# Designing a minibinder against a four helix bundle protein

The target is a four helix bundle protein.

Target sequence: MNTFRDLLIWQKSMNLVTEIYQITNSFPKEEIYGLSSQIRRSSVSIPSNIAEGYGRDGNNDYLKFLNIAMSSLFEMQTQLEISFNLKYLSENRFNKINGESREIERMLSAFIRKIKARK

Starting binder sequence: MSFFARVLEMIRDPEFRRLFAEEARRAAEEHGSEDARELLRYIESGIELTEEELIDLLAADKFLQAAYFRALRRLAERRARQ

Structure prediction before any mutation:
Amino acid sequence: MNTFRDLLIWQKSMNLVTEIYQITNSFPKEEIYGLSSQIRRSSVSIPSNIAEGYGRDGNNDYLKFLNIAMSSLFEMQTQLEISFNLKYLSENRFNKINGESREIERMLSAFIRKIKARK
Amino acid sequence: MSFFARVLEMIRDPEFRRLFAEEARRAAEEHGSEDARELLRYIESGIELTEEELIDLLAADKFLQAAYFRALRRLAERRARQ
Repeated sequence: MNTFRDLLIWQKSMNLVTEIYQITNSFPKEEIYGLSSQIRRSSVSIPSNIAEGYGRDGNNDYLKFLNIAMSSLFEMQTQLEISFNLKYLSENRFNKINGESREIERMLSAFIRKIKARK
Repeated sequence: MSFFARVLEMIRDPEFRRLFAEEARRAAEEHGSEDARELLRYIESGIELTEEELIDLLAADKFLQAAYFRALRRLAERRARQ
């Protein structure tokens, strides 16, 4: 069965969400409705928009959702770096998750380029 | 090690390279994957892909992605019988 679940970028984005939830469990409690909530929301938006774009028929609609996923990824990356600068996660955890997010960024960029080329 | 660096490492293994080429040919023939056809050109000519070139071929092509994982399964099966 060929669905958005077969897309590697969706699978990797889902794994990224799991990791974001895991690290935010260790954030200070005063961040529950702040940074913890914000980064979780931006992270969930990434695979959600990849999946929603997959269900669209037109390339322009597909690109719209992929661009939203990219914007959400940039937001999450910013929030992750803020969290690291505030000392909420170790350098090793930051490097791992940031590296995974940069891999998704490269994949998403290539994906968008390929869809644009389908004229 | 990143996912794509791992894929490049696997392509250097002659046994995996043959299996991946077989699965990529199936993706090209059965699903019309142009990315699979381009990957085959690299493999058959002996030109090594850069990581960026691999991402361009693999990131948006679910049939080539499936070909990679099928080749991995076939390699594991063959080595379990040795």

All structures here are computed rather than measured, as is every verdict on whether binding rises, falls or holds.

## 1. Q65D

What does Q65D do to the starting design, our first reference? Binder Q65 rests against target L8 and hydrogen-bonds to its backbone.

Predicted binding is much weaker, and the swap is dropped. No reliable pose emerges, but a plausible cause is the new negative charge near the target's acidic D6.

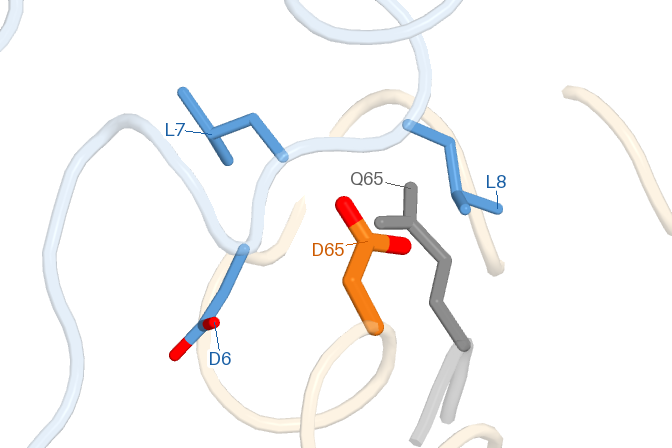
Q65D beside target D6, L7 and L8, with the old side chain gray, the new one orange and target residues blue. Each close-up shows one of several predicted models, with close polar atoms joined by dashes; the text goes by what most predictions agree on, which may be fewer bonds.

## 2. E51Q

Binder E51 forms a salt bridge with target R106. What happens when E51Q makes it neutral?

The candidate scores below the reference, so E51 stays. Its placement on the target is uncertain. Glutamine is about the size of glutamate, which points to the lost charge as the cause.

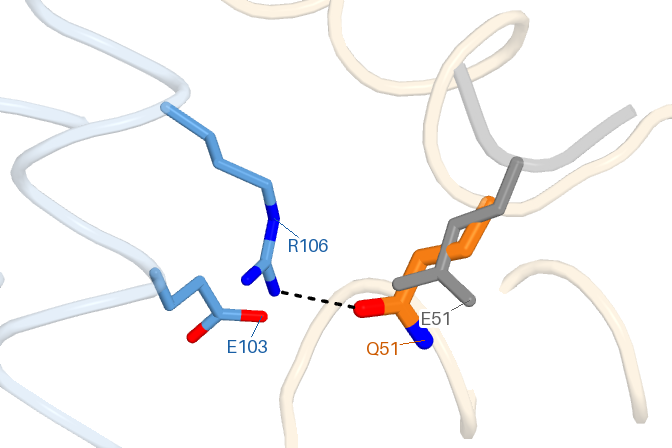
E51Q with target E103 and R106.

## 3. F63P

How does F63P fare, given that binder F63, in helix 5, only grazes target N2?

Predicted affinity is lower, and the reference stands. There is no dependable pose to inspect. Proline lacks the backbone NH that helices use for hydrogen bonding, so it may disturb helix 5.

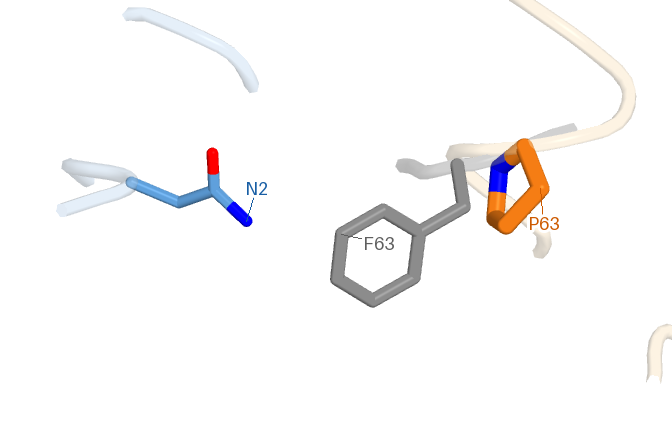
F63P with target N2.

## 4. Q65N

What if Q65N shortens the binder glutamine that touches target L8 and bonds to its backbone?

Predicted binding is stronger, and this candidate becomes the reference. N65 keeps both interactions with L8 and also meets target L7. Elsewhere, binder I55 reaches target M107, binder A59 reaches target A110, and binder K62 bonds to the backbone of target N2, while binder F4 loses a backbone hydrogen bond to target E103. A shorter, still neutral amide may let the surfaces settle closer together.

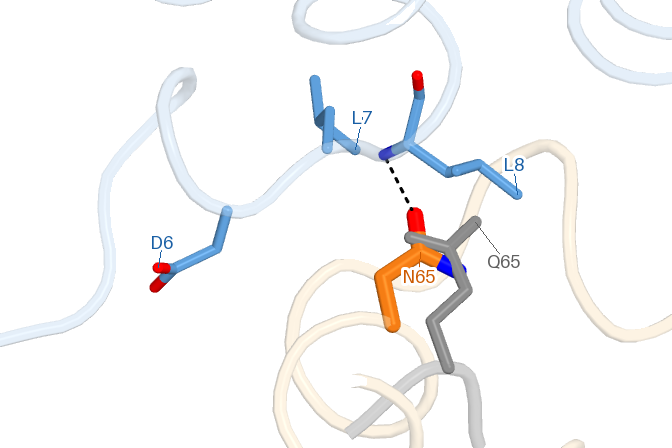
Q65N with target D6, L7 and L8.

## 5. F4Y

Binder F4, in helix 1, lies against target E103 and M107. What comes of adding a hydroxyl with F4Y?

The candidate scores far below the reference and is set aside. It cannot be placed with confidence, though the hydroxyl may be costly to bury near the nonpolar M107.

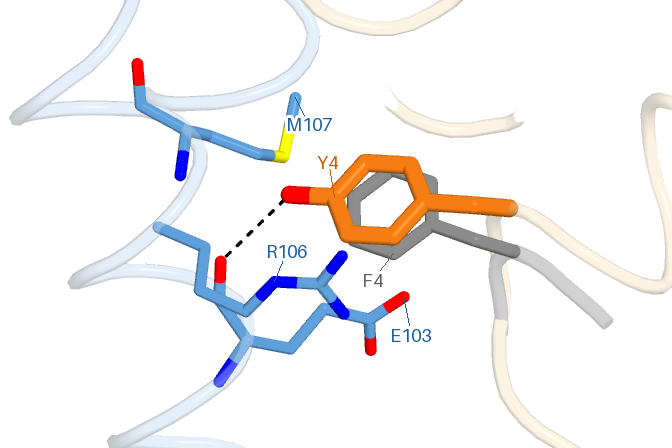
F4Y with target E103, R106 and M107.

## 6. K62V

Binder K62, in helix 5, touches target N2, L7 and Y54, with hydrogen bonds to Y54 and the N2 backbone. How does K62V compare?

Predicted affinity is higher, so K62V joins Q65N in the reference. Valine gives up the hydrogen bonds but keeps those neighbors and adds target D6. This patch seems to suit a compact nonpolar group, perhaps because a lysine must shed water and lose flexibility to sit there.

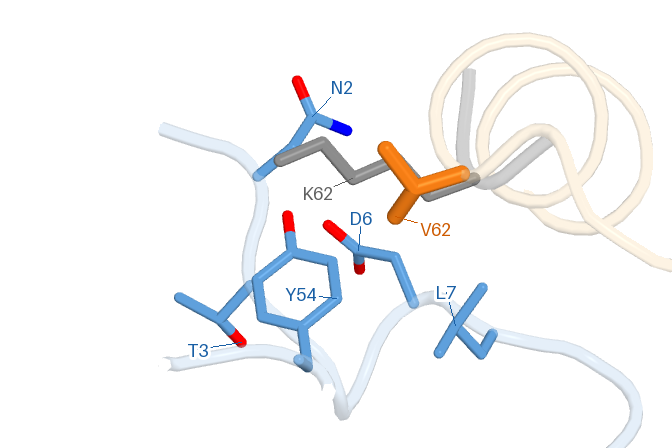
K62V with target N2, T3, D6, L7 and Y54.

## 7. F3V

In helix 1, binder F3 leans on target L8 and K12 and makes a backbone hydrogen bond to target E103. What follows when F3V removes its ring?

Predicted binding is far weaker, and F3 is kept. V3 retains the same partners, and binder S2 now touches E103. However, binder F4 parts from E103, and binder L58 and N65 no longer nestle against L8. The smaller side chain may change how the surrounding interface sits.

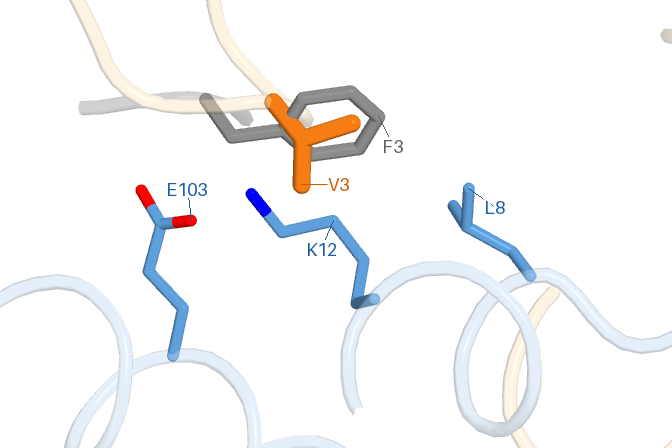
F3V with target L8, K12 and E103.

## 8. F4Y

With V62 now in the reference, what does F4Y do? Binder F4 still contacts target E103 and M107.

Again predicted affinity is much lower, and the swap is discarded. This time there is a pose, in which Y4 keeps both neighbors and hydrogen-bonds to the E103 backbone. These contacts do not explain the loss, though the bond may not repay the cost of stripping water from the hydroxyl.

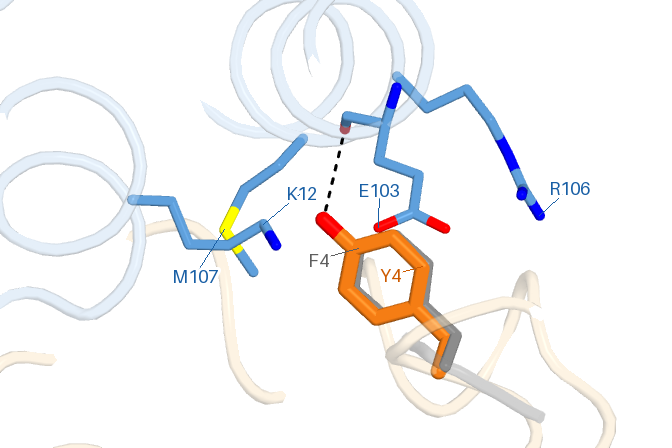
F4Y with target K12, E103, R106 and M107.

## 9. N65E

Binder N65 sits against target L7 and L8 and bonds to the L8 backbone. What is the effect of N65E?

It scores far below the reference, which keeps N65. E65 holds on to L8 but loses L7. Binder L57 and A59 gain backbone hydrogen bonds to target K114, while binder L58 leaves target L8 and A59 leaves target A110 and F111. Both acids tried here fare much worse than the amides, suggesting that negative charge is unwelcome near target D6.

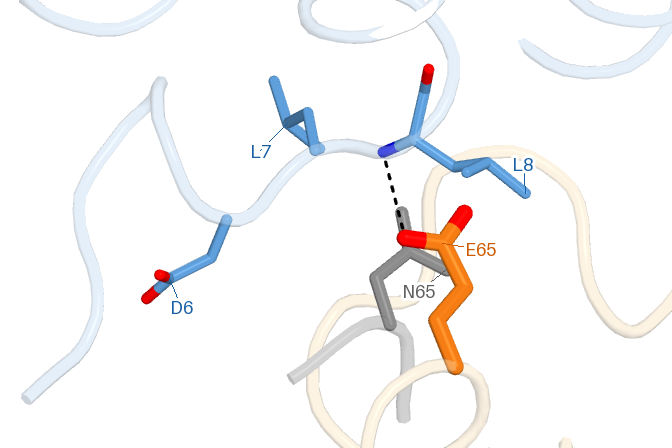
N65E with target D6, L7 and L8.

## 10. F3N

What if F3N puts a small polar group in place of binder F3, which contacts target L8 and K12 and has a backbone bond to target E103?

Much weaker binding is predicted, and the reference is unchanged. N3 keeps K12 and the backbone bond, but both it and binder L58 lose touch with L8. An amide is probably a poor substitute for a broad ring against that leucine.

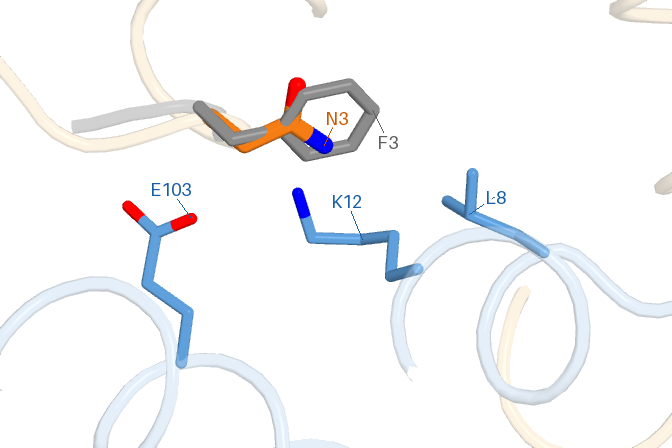
F3N with target L8, K12 and E103.

## 11. F3I

How does isoleucine serve at the same spot? F3I replaces the binder ring lying across target L8 and K12.

Predicted affinity is lower, so F3 remains. I3 keeps the backbone bond to target E103 and leans on that residue, but leaves L8 and K12. Binder L58 and N65 also lose their close fit with L8. Together with the valine and asparagine results, this suggests that the site needs the ring's size and shape as well as its nonpolar character.

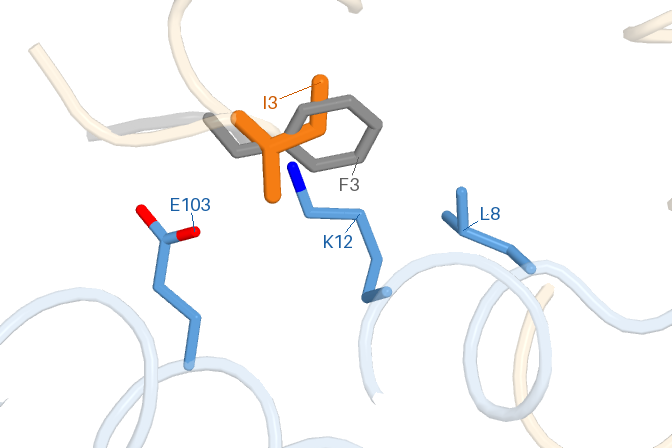
F3I with target L8, K12 and E103.

## 12. D56E

Binder D56, in helix 4, has a salt bridge to target R113 and a backbone hydrogen bond to target K114. What does lengthening it with D56E change?

Predicted binding is about the same, and the reference retains D56. E56 makes both interactions, although binder A59 loses contact with target F111. The flexible arginine can probably accommodate either acid.

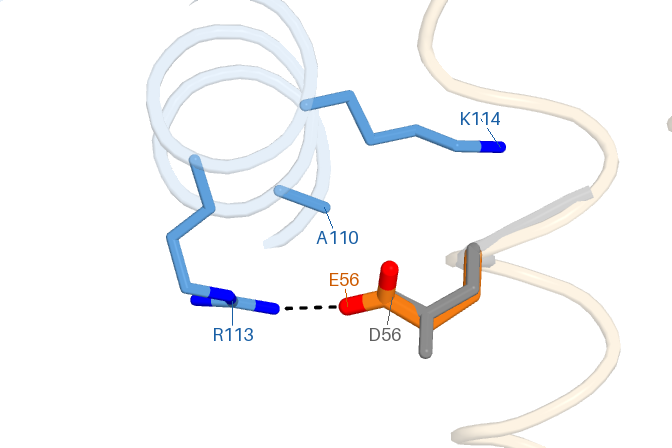
D56E with target A110, R113 and K114.

## 13. E51K

What happens when E51K reverses the charge of the binder residue paired with target R106?

The candidate scores far below the reference and is not kept. K51 finds no lasting partner on the target. Binder S2 gains a hydrogen bond to target E103 and binder F4 reaches target L8, while binder A59 loses target F111. The likely cause is that attraction to R106 has given way to repulsion.

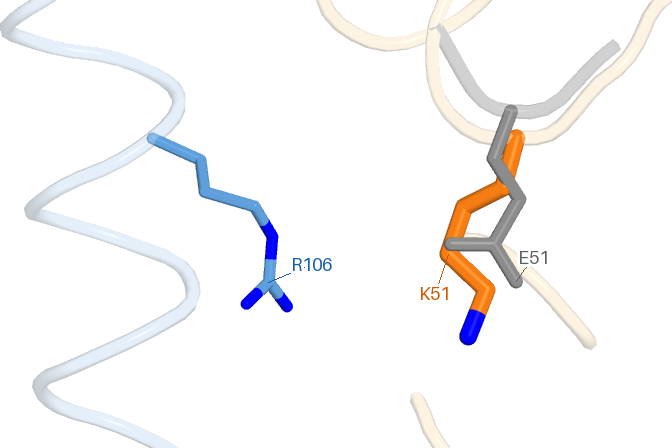
E51K with target R106.

## 14. F63Q

In the current reference, binder F63 rests on target N2. How does F63Q turn out?

Predicted affinity is essentially unchanged, and F63 stays. Q63 hydrogen-bonds to N2, apparently an even trade for the ring's contact. This tolerance supports the idea that proline's earlier cost came from its effect on the backbone.

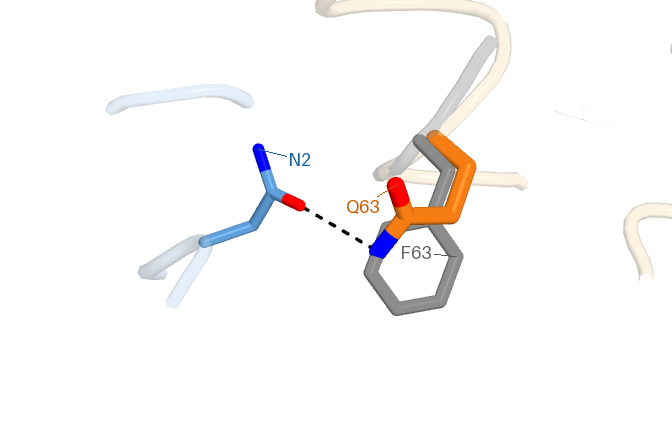
F63Q with target N2.

## 15. E51P

Binder E51 reaches from helix 4 to its salt bridge with target R106. Where does E51P lead?

Predicted binding is much weaker, so the swap is dropped. No trustworthy pose is found. Like glutamine and lysine, proline cannot offer R106 a negative charge, and it may also distort the helix.

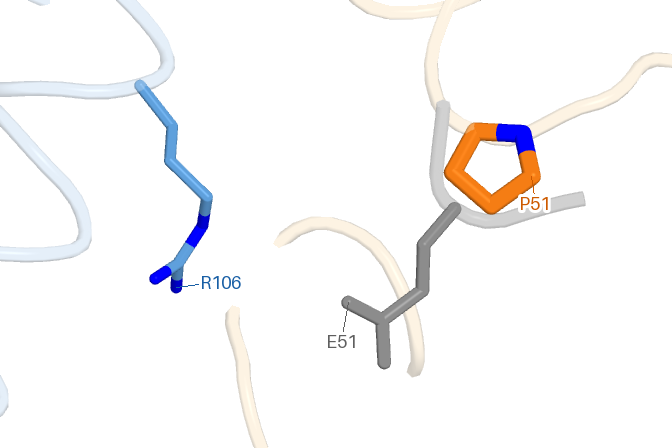
E51P with target R106.

## 16. I55M

Binder I55, also in helix 4, fits against target R106 and M107. What does the unbranched side chain of I55M bring?

Predicted affinity is far lower, and I55 is retained. M55 touches the same residues and binder F4 gains target L8, but binder E51 loses its salt bridge to R106 and binder A59 loses target F111. The stiffer isoleucine may help hold R106 where E51 can reach it.

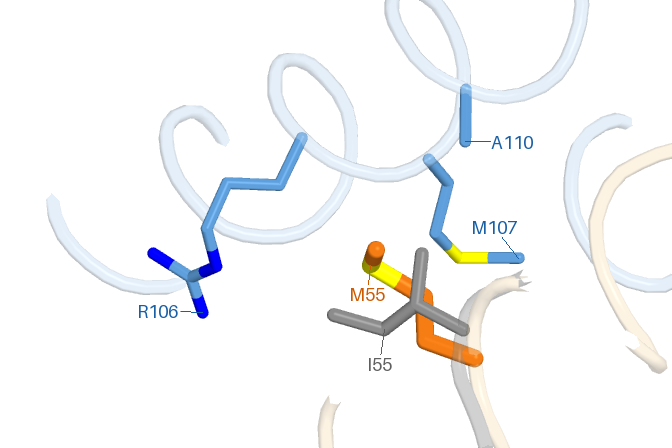
I55M with target R106, M107 and A110.

## 17. V62N

Binder V62 lies among target N2, D6, L7 and Y54. What if V62N makes it polar?

This candidate scores far below the reference, which keeps V62. N62 touches D6 and L7 and hydrogen-bonds to Y54, but loses N2 and the snug fit against Y54. Binder F4 also parts from target E103. Lysine and asparagine both bond to Y54 yet trail valine, so nonpolar fit appears to matter more here.

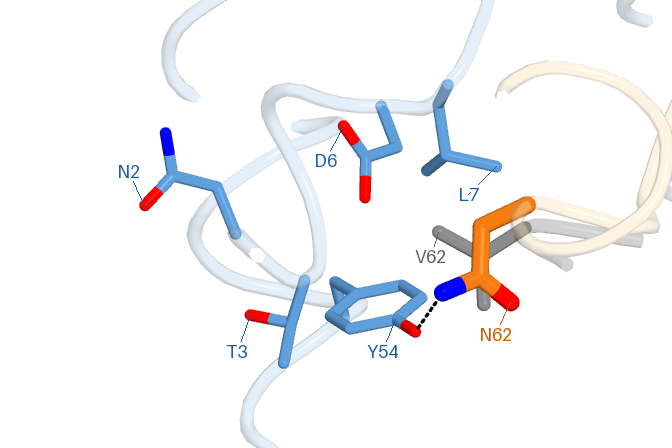
V62N with target N2, T3, D6, L7 and Y54.

## Which design comes out on top?

The best design carries Q65N and K62V, and its predicted binding is much stronger than that of the start. Its interface is modelled with confidence.

Final binder sequence: MSFFARVLEMIRDPEFRRLFAEEARRAAEEHGSEDARELLRYIESGIELTEEELIDLLAADVFLNAAYFRALRRLAERRARQ

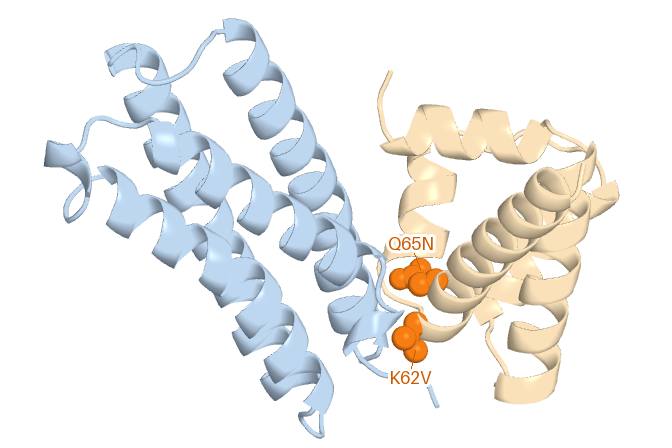
The final complex, with the target pale blue, the binder pale orange and the side chains changed by Q65N and K62V as orange spheres.

## What does this target want from a binder?

In binder helix 1, the predictions favor phenylalanine at both positions 3 and 4, the first against target L8 and K12 and the second against target E103 and M107.

In helix 4, they favor glutamate at 51 and isoleucine at 55, both meeting target R106, and accept either acid at 56, opposite target R113. Binder E52 and D35 form further salt bridges to target R106 and K114 respectively, and binder A59 and A60 cover target F111, though none of these positions was varied.

In helix 5, they favor a compact nonpolar valine at 62, beside target L7 and Y54, and a short neutral amide at 65, bonded to the backbone of target L8. Position 63 takes phenylalanine or glutamine about equally well.

On the binder, the predictions argue against smaller side chains at 3, tyrosine at 4, loss of the negative charge at 51, methionine at 55, lysine or asparagine at 62, proline at 63 and acids at 65. They also caution against trading nonpolar fit for an extra hydrogen bond, since at both 4 and 62 the side chain without that bond gives the stronger predicted binding.